Engineer: How does an antibody grip a helical surface where exposed aromatic and aliphatic side chains lie among charged ones? That is the problem posed by this site on a DUF3144 domain-containing protein.

The target sequence: MEVTNEEPEQTTGLTQGDLAMAAYALAETFNSYLEQYEAEDYGELSKEQMESSMDSLRTAFSKFDAILKAMKPQEEE

The starting antibody Fv, numbered sequentially along each chain: VH: DVQLQESGPSLVKPSQTLSLTCSVTGDSITSRDWSWIRKFPGNRLEYMGYVEKNGKAFYNPSLKSRISITRDTSKNQYYLDLNSVTTEDTATYYCANRRLEYWGQGTLVTVSA VL: DIVLTQSPATLSVTPGNSVSLSCRASQSVRFFLHWYQQKSHESPRLLIKYIRKSESGIPSRFSGSGSGTDFTLSINSVETEDFGMYFCQQSFTANPTFGGGTKLEIK

Computed backbone of the complex, before any changes:
Amino acid sequence: MEVTNEEPEQTTGLTQGDLAMAAYALAETFNSYLEQYEAEDYGELSKEQMESSMDSLRTAFSKFDAILKAMKPQEEE
Amino acid sequence: DVQLQESGPSLVKPSQTLSLTCSVTGDSITSRDWSWIRKFPGNRLEYMGYVEKNGKAFYNPSLKSRISITRDTSKNQYYLDLNSVTTEDTATYYCANRRLEYWGQGTLVTVSA
Amino acid sequence: DIVLTQSPATLSVTPGNSVSLSCRASQSVRFFLHWYQQKSHESPRLLIKYIRKSESGIPSRFSGSGSGTDFTLSINSVETEDFGMYFCQQSFTANPTFGGGTKLEIK
């Protein structure tokens, strides 16, 4: 049957550029947390809370990346 | 130190439900997400699914109608139920945390008439 | 689902020589690519996470490299204890997947 493909830009006011920047920020934040985690420097968090935060960041990053891939009708040079 | 140990039957007949238990020591099962993985003859690994620390489970789509992962927090155990097994479900079953850092020893389950 | 293709399927090597094991993803997994070792009658052991980060206690002769869709596990000066199966695994998507494995065996 038909798949309703609702583009985020059309329903939320978010552009492809906005989503790309958000994905970039999620990845950078994940990398920062990973460095702290590897150094066993959890700050105010427990090890488990840091792990949970990293899992959430990875999940969000993966979802944004999937949306961006689905939006790519553009010609590449 | 976190330790995991699988237990359950080593032989299951086709069409039955395969039920396994993972006993966790050294950590509370409500503190982490926990998963099941299996290794088929021929060395192919399959991530079966996991249960989050809040009790919500996620399943590999290839298994979604047959798989259930649950837990009993009072026993510090979590469980795999795989319904309607066939000989293709013969594998070594492992429990592990979601990040796959800690693994049980594995238990071979053979599905045979 | 993301398919991880490992090559070669079997790699025969004389101890002391170096080897490289390949993992290729059907689409980008960004940096969420990990390597596991499984020796006979043992559970898998995490070796390398996030492409190149060694897990605690892993010998320095193991290293990882690559990006996006092409990844390599390198073992410098293979030791007899290194023989066994090696698997790559991606954790980028909601349905994690494993590669088919490379068997490292004595030549």

Analyst: The structures and effects here are all computational, so a prediction decides each outcome and no assay does. At the start, the light chain's loops cover target Phe30, Leu34 and Phe61, while the heavy chain mostly meets charged residues. At each step we compare a change with the reference, the best design so far.

Engineer: What would you expect from light F32D?

Analyst: Expect weaker binding. Light Phe32, in CDR-L1, rests against target Phe30, Arg58 and Phe61. Aspartate might pair with the arginine, but it offers the two rings little, and the variant has no reliably predicted pose.

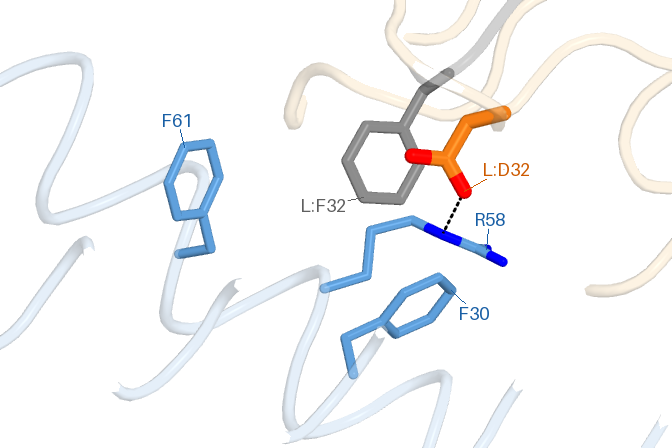
Light F32D beside target Phe30, Arg58 and Phe61, with the old side chain gray, the new one orange and the target's residues blue. Each close-up shows one of several predicted models, with close polar atoms joined by dashes; the discussion ignores those that don't recur across predictions.

Engineer: Is light F92I an improvement or a regression?

Analyst: A predicted regression. Light Phe92, in CDR-L3, lies against target Phe61, Ser62 and Asp65 and makes a backbone hydrogen bond to Ser62. Isoleucine stays hydrophobic but lacks the flat face, which may be what matters. Its placement is too uncertain to tell.

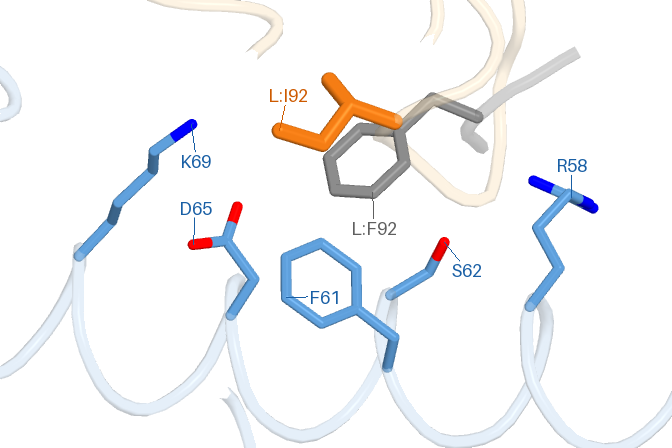
Light F92I with target Arg58, Phe61, Ser62, Asp65 and Lys69.

Engineer: Tell me what light K49L does to affinity.

Analyst: It lowers the predicted affinity. Light Lys49 is a framework residue that forms a salt bridge with target Glu38. Leucine cannot supply that charge, a plausible cause, though no dependable complex emerges. The starting design remains the reference.

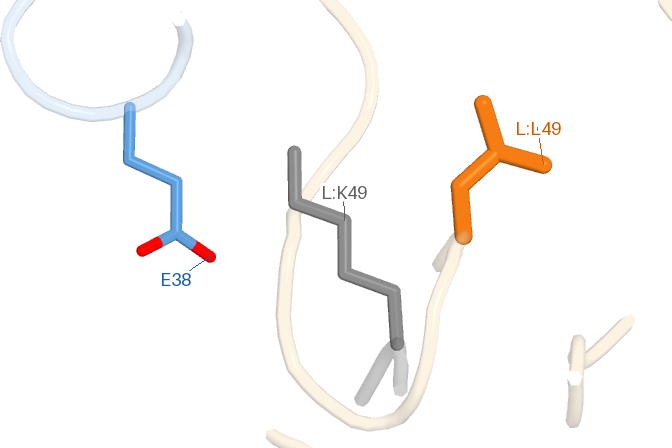
Light K49L with target Glu38.

Engineer: What happens when the binder carries light R30Y?

Analyst: Predicted binding improves. Light Arg30, in CDR-L1, touches target Phe61 and forms a salt bridge with Asp65. Tyrosine lies against both and hydrogen-bonds to Asp65, although light Phe31 loses contact with target Asn31. A ring with a polar tip seems to suit this boundary between an aromatic and an acid. Light Tyr30 enters the reference.

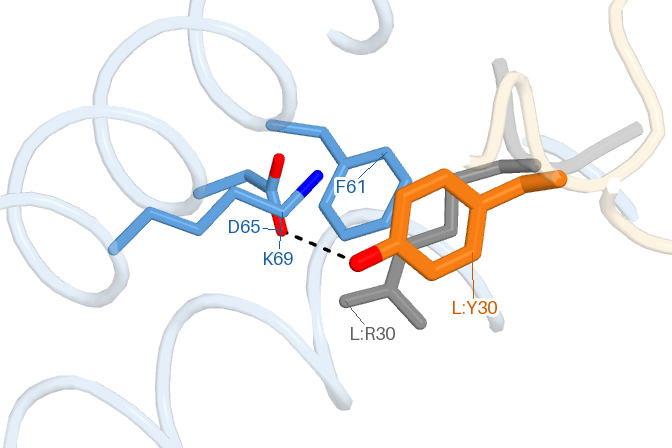
Light R30Y with target Phe61, Asp65 and Lys69.

Engineer: Does light S91G improve complementarity?

Analyst: No, computed binding is about the same. In the reference, light Ser91 of CDR-L3 only grazes target Arg58. Glycine makes a backbone hydrogen bond to it, and light Phe31 regains target Asn31, without a net benefit. Serine stays.

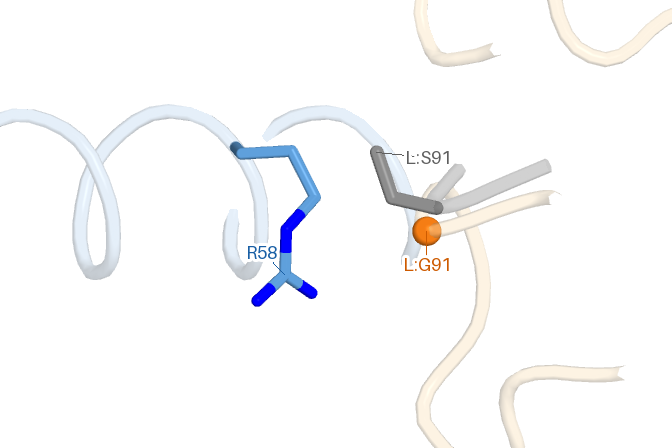
Light S91G with target Arg58.

Engineer: What should I expect from light F32Y?

Analyst: Expect much weaker binding. Only a hydroxyl is added to the ring that meets target Phe30, Arg58 and Phe61, yet the model can no longer place the antibody with confidence. The hydroxyl may lack room or a partner, but there are no reliable contacts to confirm that.

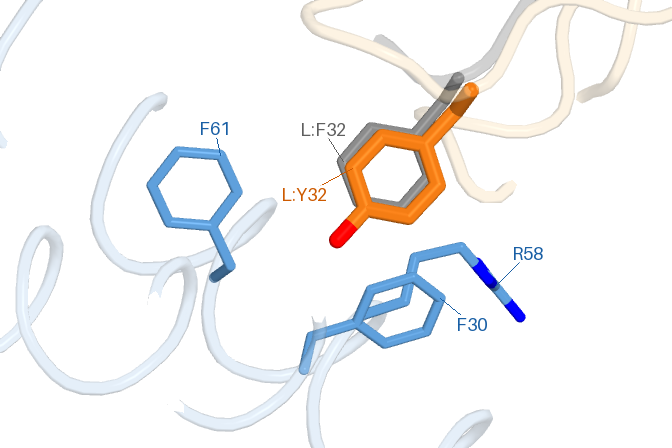
Light F32Y with target Phe30, Arg58 and Phe61.

Engineer: Is light T93F a gain or a loss?

Analyst: Neither, it is predicted to perform on par. Threonine and phenylalanine both just brush target Ser62 from CDR-L3, and light Phe31 again picks up target Asn31. The added ring apparently finds little to cover, so it is not kept.

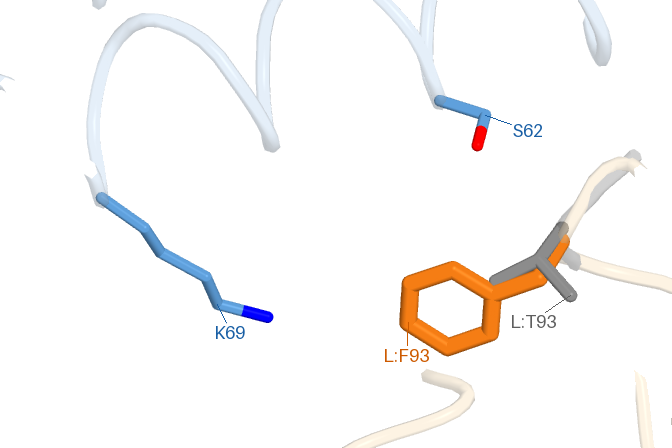
Light T93F with target Ser62 and Lys69.

Engineer: What does light Y30D do to affinity?

Analyst: It lowers it sharply in the prediction, leaving no trustworthy pose. The change removes the ring that meets target Phe61 and the hydroxyl that bonds to Asp65. It would also bring a negative charge near that aspartate, so lost packing and repulsion could both contribute.

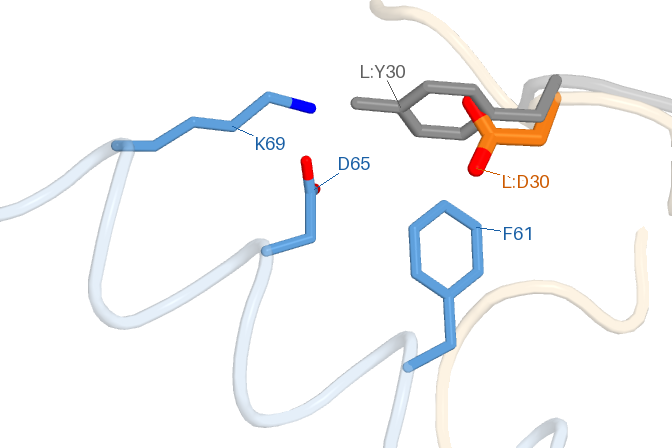
Light Y30D, laid onto the earlier design's pose, with target Phe61, Asp65 and Lys69.

Engineer: What happens to binding with light F92V?

Analyst: It is predicted to deteriorate greatly, and the pose is uncertain. Valine, like isoleucine, branches close to the backbone, and it is shorter still. Both results suggest that spanning target Phe61, Ser62 and Asp65 takes the reach or shape of the ring.

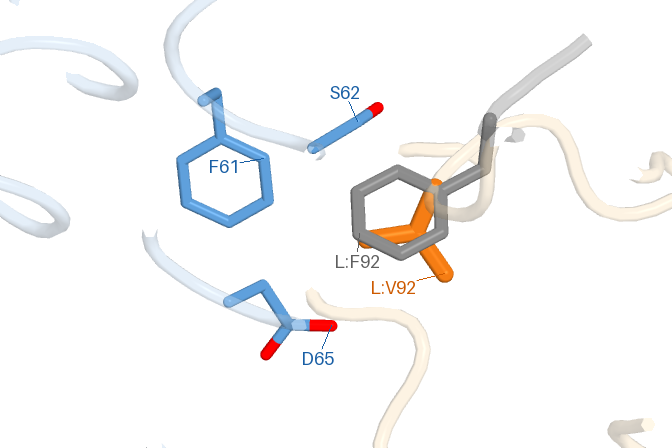
Light F92V with target Phe61, Ser62 and Asp65.

Engineer: Does light F32W make a better fit?

Analyst: Yes, modelled binding improves greatly. Tryptophan keeps the same partners, target Phe30, Arg58 and Phe61, and probably covers them more fully. It extends the aromatic surface without tyrosine's projecting hydroxyl.

The interface also shifts elsewhere. Light Phe31 gains target Asn31 and Leu34, and heavy Arg99 gains a salt bridge to target Asp55. Heavy Asp27 and Asp33 no longer sit close to target Glu48 and Asp55, easing likely repulsion, while heavy Arg32 loses its salt bridge to target Glu51. The benefit may therefore be partly indirect. Light Trp32 joins Tyr30 in the reference.

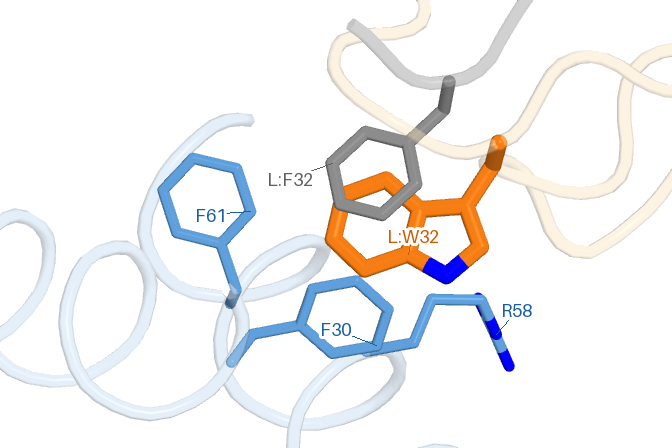
Light F32W with target Phe30, Arg58 and Phe61.

Engineer: What would you expect from light F31W?

Analyst: Expect stronger binding. Light Phe31, in CDR-L1, already contacts target Phe30, Asn31 and Leu34. Tryptophan holds all three and reaches Ala27, whose small side chain plausibly leaves room for the larger ring. This change is carried forward too.

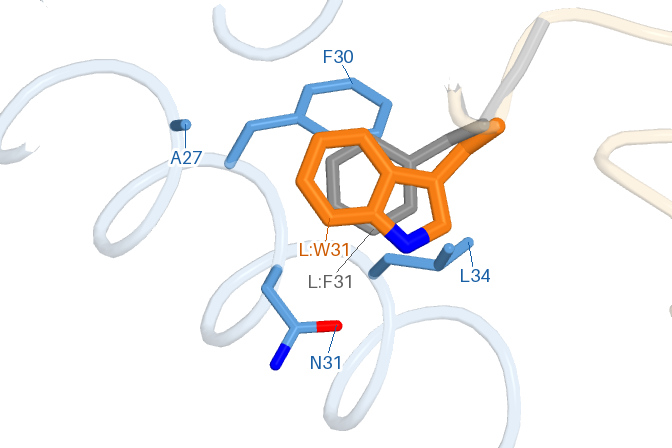
Light F31W with target Ala27, Phe30, Asn31 and Leu34.

Engineer: Is light Y50H a step forward or back?

Analyst: A step back, by prediction. Light Tyr50, in CDR-L2, spans target Phe30, Leu34, Tyr37 and Met54. Histidine retains only Leu34, and light Lys53 loses target Tyr37. The smaller, more polar ring seems unable to cover this hydrophobic patch.

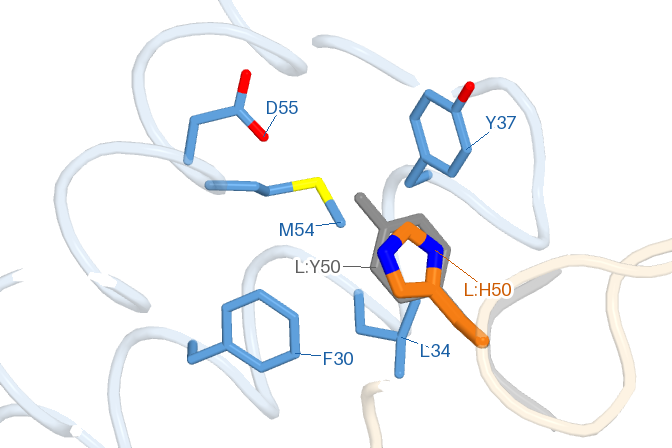
Light Y50H with target Phe30, Leu34, Tyr37, Met54 and Asp55.

Engineer: Tell me how light Y30S affects affinity.

Analyst: Expected affinity falls steeply, with no credible docking. Serine keeps a hydroxyl but is probably too short to reach target Phe61 and Asp65 as tyrosine does. Since it is uncharged, repulsion is not needed to explain a loss here. Arginine and tyrosine, which both fare better, share length.

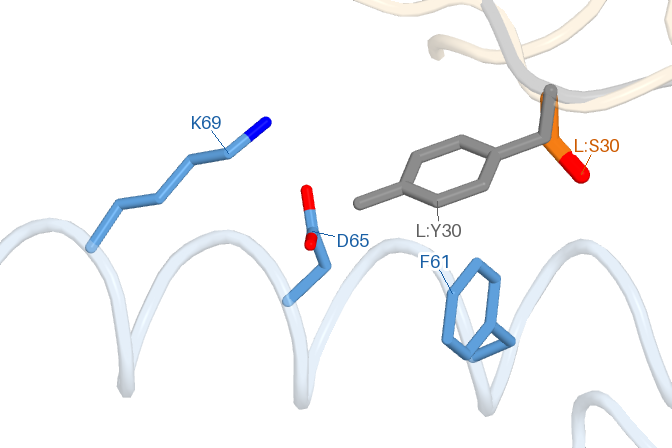
Light Y30S, laid onto the earlier design's pose, with target Phe61, Asp65 and Lys69.

Engineer: What happens with light W32E?

Analyst: Binding probably deteriorates in the model. Glutamate forms a salt bridge with target Arg58 but gives up tryptophan's contacts with Phe30 and Phe61. Light Trp31 picks up target Phe61 and trades packing against Asn31 for a hydrogen bond, while light Phe92 loses its backbone bond to target Arg58. The charge pair apparently cannot repay the lost aromatic surface.

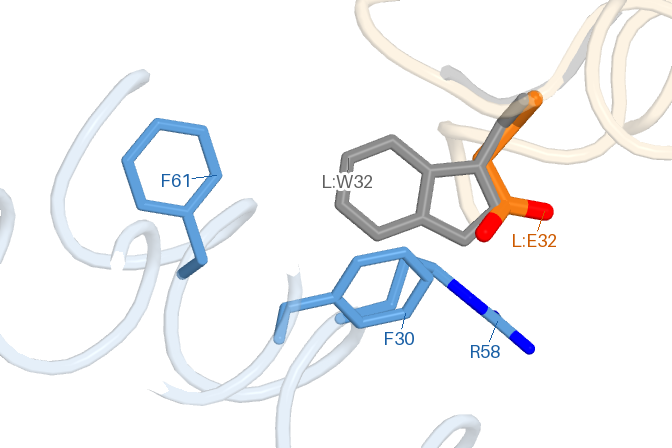
Light W32E with target Phe30, Arg58 and Phe61.

Engineer: Does light S91W improve the fit?

Analyst: No, predicted binding is essentially unchanged. In this reference serine makes a backbone hydrogen bond to target Arg58, and tryptophan does the same. With glycine also neutral, the side chain seems to matter little. The reference stands.

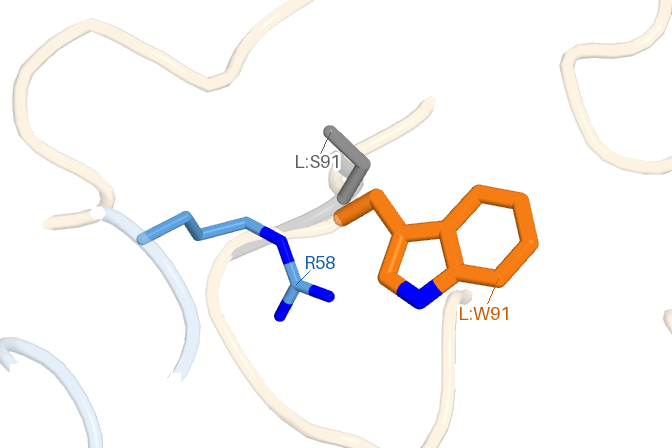
Light S91W with target Arg58.

Engineer: Which design comes out best overall?

Analyst: The one with light R30Y+F31W+F32W, all in CDR-L1. It has a confidently modelled interface and is predicted to bind far better than the start.

Its sequence: VH: DVQLQESGPSLVKPSQTLSLTCSVTGDSITSRDWSWIRKFPGNRLEYMGYVEKNGKAFYNPSLKSRISITRDTSKNQYYLDLNSVTTEDTATYYCANRRLEYWGQGTLVTVSA VL: DIVLTQSPATLSVTPGNSVSLSCRASQSVYWWLHWYQQKSHESPRLLIKYIRKSESGIPSRFSGSGSGTDFTLSINSVETEDFGMYFCQQSFTANPTFGGGTKLEIK

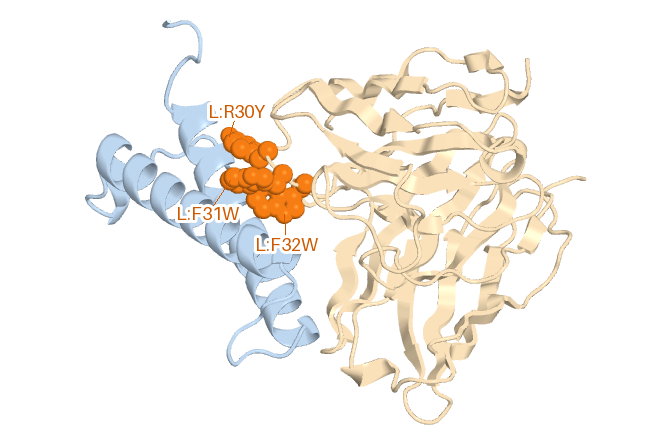
The whole final complex, with the target pale blue, the binder pale orange and the side chains that differ from the start as orange spheres.

Engineer: So what does this target want from a binder?

Analyst: The predictions favor large aromatics over its exposed hydrophobic surface. That means tryptophan at light 32 against target Phe30, Arg58 and Phe61, tryptophan at light 31 reaching Ala27, and tyrosine at light 30 joining Phe61 to Asp65. They also favor keeping light Tyr50 on the patch around target Leu34, and light Phe92 beside target Phe61 and Ser62.

Positive charges meet the surrounding acids. In the final model, light Lys49 pairs with target Glu51, light Arg52 with Glu38, light Lys53 with Glu40, and heavy Arg99 with Glu51 and Asp55, though only light Lys49 is probed by a change.

The predictions disfavor short side chains at light 30, acids or tyrosine at light 32, leucine at light 49, histidine at light 50 and branched aliphatics at light 92. Extra bulk at light 91 or 93 brings no computed gain, so large rings appear to help only where the target offers them a surface to lie against.